A binder for this site on NAD synthetase, from the Rhizobium/Agrobacterium group, has to cover nonpolar side chains while accommodating charges of both signs beside them. Leucine, valine and methionine lie among arginines and glutamates on a surface of strands and loops, and burying a charge without a partner is costly. The binder here is a nanobody. All structures and effects on binding described below come from computational prediction, and none from a laboratory test.

Target sequence: MSWIYPADIEPTDYAGFVYRITNLVTGQMYIGRKYLWSKSKGKKAVQSKWQGYWGSSKELAADIKELGQDKFRREILAFYPTRAATNYAEVAYQMKLDVLTAKLEDGSFAYYNRNILARYFHKTAIDYAAGLVVRDVTGV

Starting nanobody: EVQLVESGGGLVQAGGSLGLSCSASGLTSRILIMGWYRQAPGKQREFVARITIIGVTKYADTVKGRFTISRDNAKNTVYLQMNSLKPEDTAVYYCSSFDDFARTYWGQGTLVTVSS

Residues are numbered consecutively along each chain, without an antibody numbering scheme. Every substitution is in the nanobody, and each variant is compared with the baseline, the best design so far.

The first variant combines F101→L and R103→H in CDR3. F101 lies against the target's V137, T138 and G139, while R103 has no lasting contact. Computed binding goes up. L101 keeps only the contact with V137, H103 finds no steady partner, and the nanobody's L32 now reaches the target's G27. A smaller side chain may let the loops settle better, though either substitution could be responsible. Both enter the baseline.

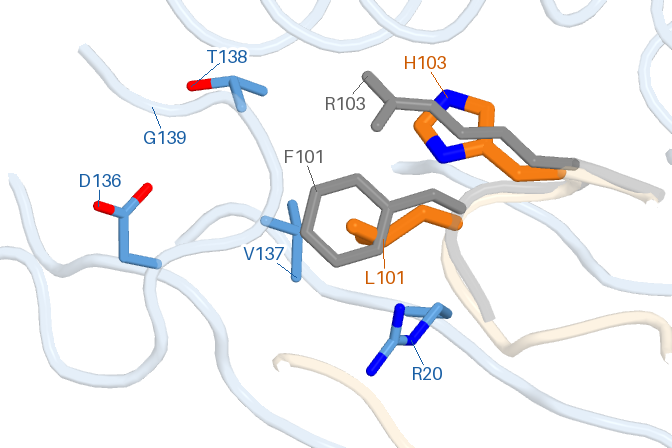
F101→L and R103→H with the target's R20 and D136 to G139; in the close-ups, old side chains are gray, new ones orange and target residues blue. Only one of the repeated predictions is pictured each time, with dashes for its possible hydrogen bonds; the description keeps to bonds found in a majority of the models.

F98→A comes with L101→F, also in CDR3. F98 rests on the target's M29, L104 and A110, and L101 on its V137. Computed binding goes down sharply, and the nanobody can no longer be placed reliably. Since the starting design accommodates F101, the likelier cause is stripping the ring from position 98, which would leave a nonpolar patch uncovered.

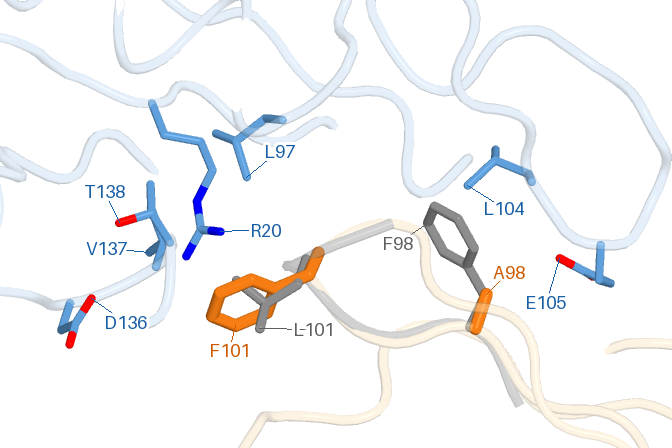
F98→A and L101→F near the target's L97, L104, E105 and V137.

Another variant pairs L32→E in CDR1 with D100→W in CDR3. L32 covers the target's T22, G27 and M29. D100 forms a salt bridge and a backbone hydrogen bond with the target's R20, although it also lies near the like-charged E75. Computed binding goes down by a wide margin, leaving the orientation uncertain. Either change could explain this: one brings charge to a largely nonpolar surface, and the other removes an arginine's counterion.

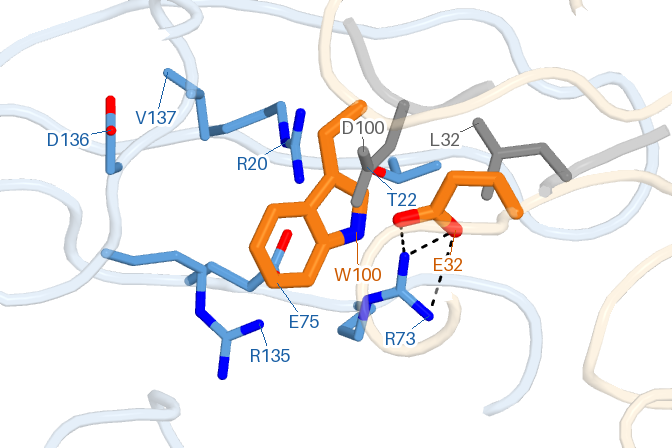
L32→E and D100→W beside the target's R20, T22, R73 and E75.

L32→M and F98→Y alter the two residues that share the target's M29. Computed binding goes far down, and no dependable complex emerges. Both substitutions are conservative, so the patch may be particular about shape and polarity: methionine lacks leucine's branch, and tyrosine adds a hydroxyl that needs a partner.

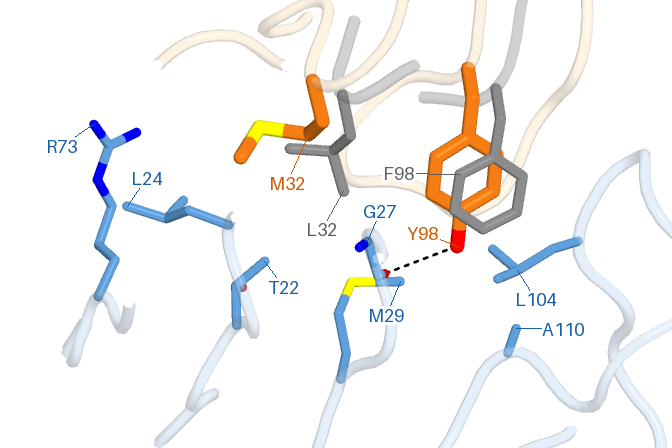
L32→M and F98→Y around the target's T22, G27, M29 and L104.

R30→S in CDR1 accompanies A102→V in CDR3. R30 forms a salt bridge with the target's E75 and leans on R73, despite the positive charges of R73 and R135. The nanobody's A102 touches the target's Y111. Computed binding goes down steeply. S30 only grazes R73, V102 still meets Y111, and D100 gains a salt bridge to R73. Meanwhile the nanobody's L32, F98 and T104 lose the target's G27, A110 and E105, respectively. Losing the E75 bridge or adding bulk at 102 may shift the whole binder.

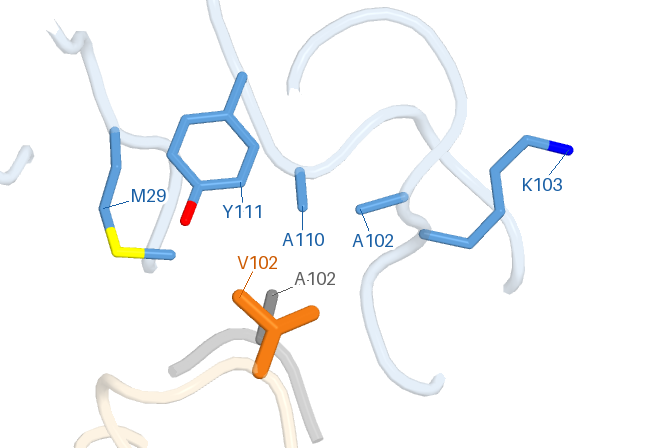
A102→V with the target's M29, A110 and Y111.

I33→L in CDR1 is combined with L101→F. I33 lies against the target's E105, and L101 against its V137. Computed binding goes down heavily, with no trustworthy placement. The contacts do not explain so large a loss from an isomer swap and a return to the starting residue.

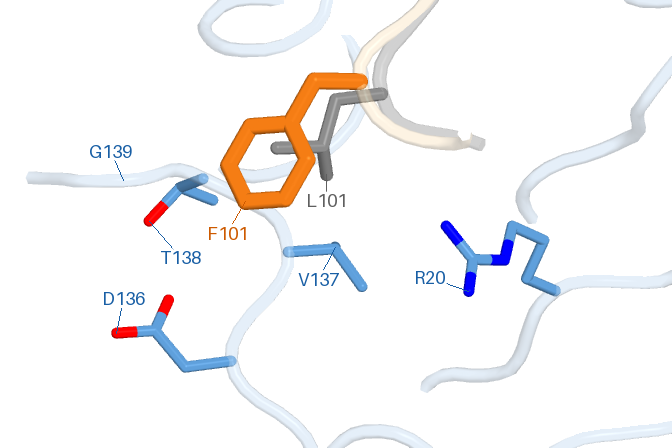
L101→F beside the target's R20, V137, T138 and G139.

L32→Y and L101→W put aromatic rings in place of the leucines on the target's T22, G27 and M29 and on its V137. Computed binding goes down a long way, and the model cannot settle on a binding mode. Crowding is plausible at either position, since both new side chains are larger and more rigid.

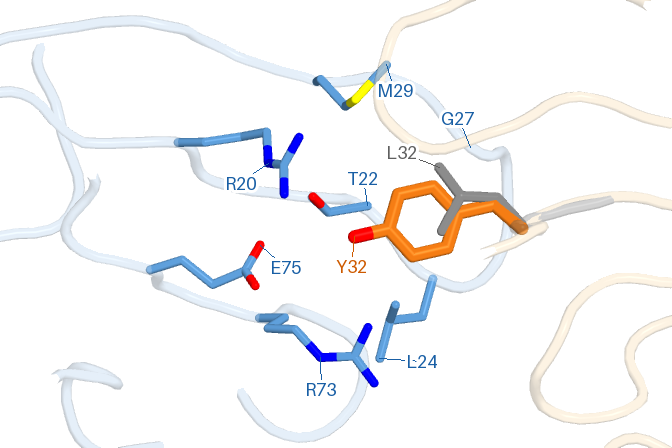
L32→Y, overlaid on the baseline's pose, with the target's T22, G27 and M29.

In CDR2, R50→N is paired with I54→Y. R50 only brushes the target's V25, T26 and E105, whereas I54 sits on its L24 and V25. Here computed binding goes far down, and the arrangement of the chains becomes doubtful. Tyrosine may fit poorly on these aliphatic residues, or a positive charge at 50 may matter near E105 even without close contact.

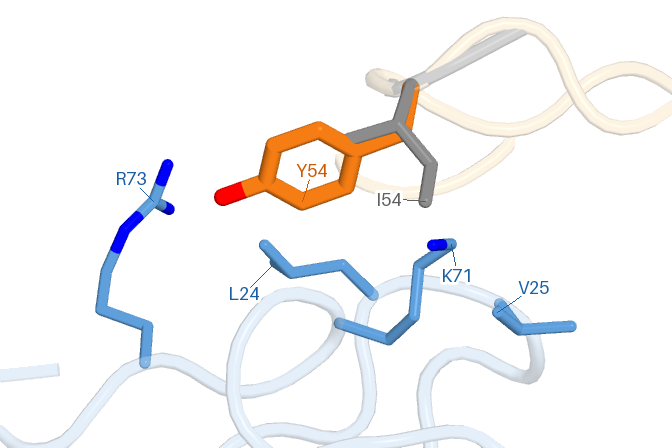
I54→Y, overlaid on the baseline's pose, near the target's L24, V25, K71 and R73.

R30→H and R50→Y replace the arginine that bridges to the target's E75 and the one at the fringe of its V25, T26 and E105. Computed binding goes down greatly. H30 hydrogen-bonds to the target's R135 but gives up the salt bridge, and Y50 holds no contact. The nanobody's W106 reaches E105, while I33 loses E105, I54 loses V25 and F98 loses A110. The new contacts seem a poor trade for these and for the two positive charges.

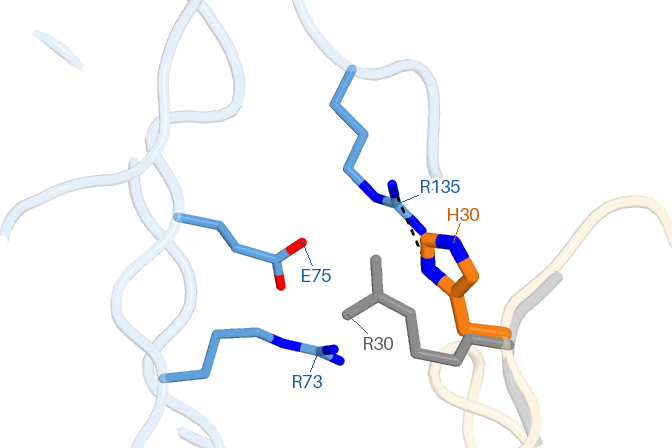
R30→H among the target's R73, E75 and R135.

R30→V with F98→G changes both the partner of the target's E75 and the ring on its M29, L104 and A110. Computed binding goes down severely, and the prediction yields no credible complex. Valine cannot pair with a carboxylate and glycine has no side chain to bury, so both may contribute.

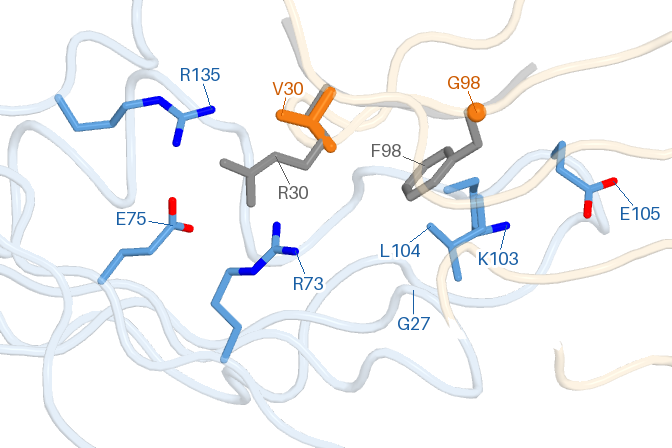
R30→V and F98→G with the target's R73, E75, L104 and R135.

I33→L returns, this time with A102→Y. In the baseline these positions touch the target's E105 and Y111, respectively. Computed binding goes down sharply, and where the nanobody sits is unresolved. There may be little room beside Y111, which would also fit the result with valine, but leucine at 33 is now common to two large losses as well.

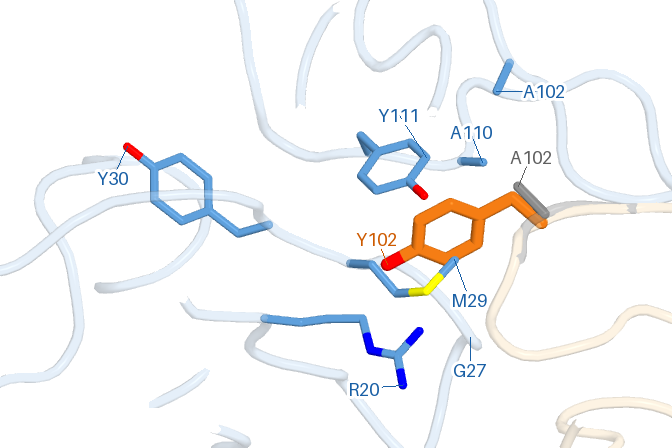
A102→Y, overlaid on the baseline's pose, near the target's M29, A110 and Y111.

I54→L and L101→Y act on separate patches, the target's L24 and V25 for the first and its V137 for the second. Computed binding goes down by a large amount, without a reliable pose. Every aromatic put back at 101 has accompanied a loss, which suggests that leucine suits this baseline better, although the altered branching at 54 could also be the cause.

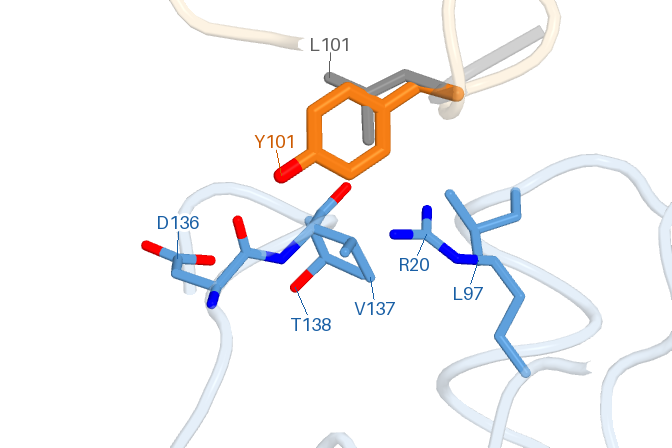
L101→Y, overlaid on the baseline's pose, beside the target's R20, L97 and V137.

T28→I in CDR1 is joined to F98→A. T28 has no persistent contact, while F98 covers the target's M29, L104 and A110. Computed binding goes far down, and the placement is again uncertain. With the accompanying change at a noncontacting position, this is the strongest hint that the ring at 98 is needed, though an effect on the shape of CDR1 remains possible.

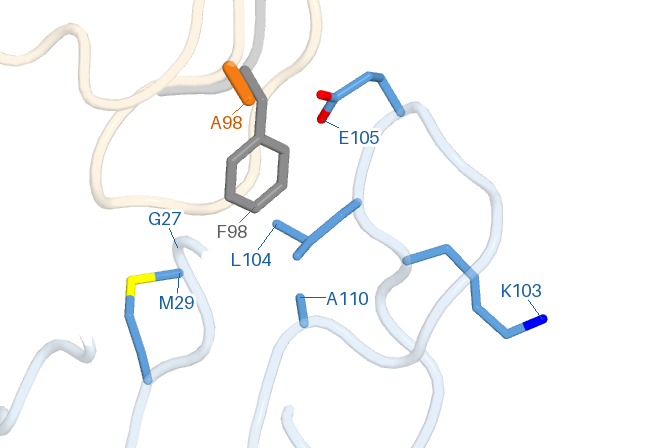
F98→A with the target's G27, M29, L104 and A110.

I33→H is combined with R50→K. I33 offers the target's E105 only a nonpolar surface, and R50 skims its V25, T26 and E105. Computed binding goes up. H33 stays against E105 and adds a hydrogen bond to it, K50 remains as peripheral as the arginine, and I54 loses V25. Giving the glutamate a polar partner is the likeliest source of the gain, though lysine's share cannot be separated. Both substitutions are carried forward.

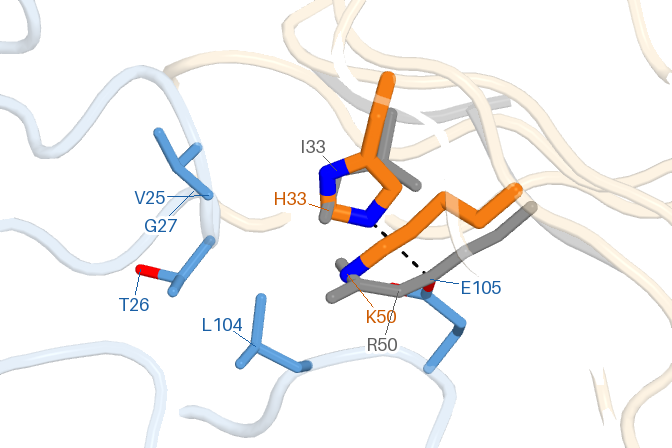
I33→H and R50→K beside the target's V25, T26 and E105.

I53→S and G55→D both fall in CDR2. I53 rests against the target's L24, and G55 has no stable contact. Computed binding goes up. S53 makes only glancing contact with L24, D55 has no regular partner, and the nanobody's T52 loses its hydrogen bond to the L24 backbone. These changes do not account for the gain, which might reflect loop shape or added negative charge in the vicinity of the target's K71 and R73. Both are kept.

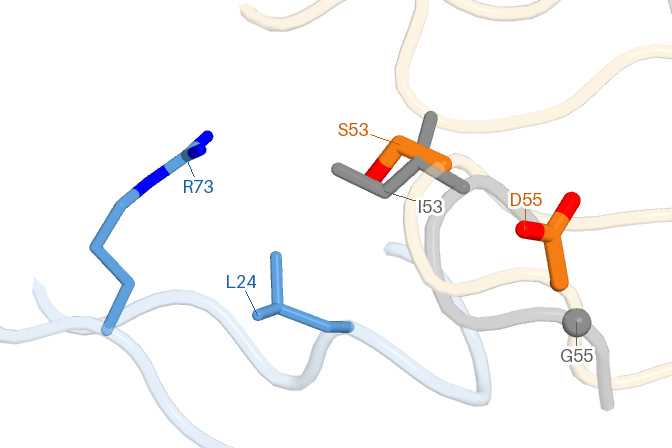
I53→S and G55→D near the target's L24 and R73.

This variant is the best overall, carrying I33→H, R50→K, I53→S, G55→D, F101→L and R103→H. Its predicted binding is far better than that of the starting design, and its interface is modelled with confidence. In it, K50 hydrogen-bonds to the backbone of the target's V25, and I54 touches the target's L24 and K71.

Final nanobody: EVQLVESGGGLVQAGGSLGLSCSASGLTSRILHMGWYRQAPGKQREFVAKITSIDVTKYADTVKGRFTISRDNAKNTVYLQMNSLKPEDTAVYYCSSFDDLAHTYWGQGTLVTVSS

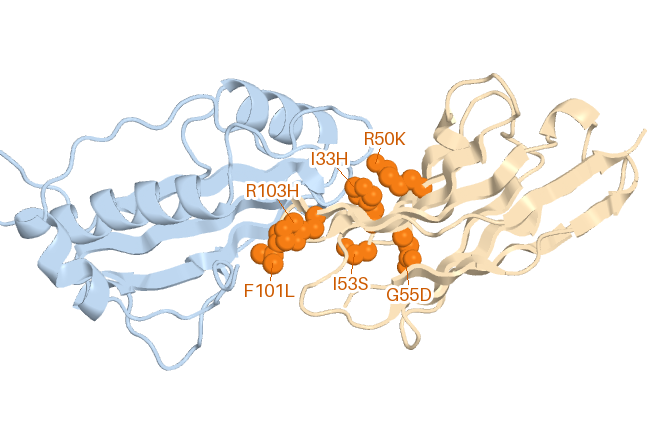
The whole final complex, with the target pale blue, the nanobody pale orange and the side chains that differ from the start as orange spheres.

Because the substitutions come in pairs, preferences at single positions remain inferences. The predictions favor a closely fitted nonpolar center, with the nanobody's L32 and F98 over the target's G27 and M29, and F98 extending to L104. Around it they favor matched polar groups: the nanobody's R30 with the target's E75, D100 with R20, and H33 with E105, which the nanobody's Y37 and T104 also touch. The edges suit modest side chains on the binder, with leucine at 101 against V137, alanine at 102, and T52, I54 and V56 along the target's L24 and V25. Position 50 does well with a positive charge, while 53 and 55 accept small polar residues. The changes to avoid, on these predictions, are replacing F98 or L32 even conservatively, removing either salt bridge, putting leucine at 33 or 54, and introducing aromatic bulk at 54, 101 or 102.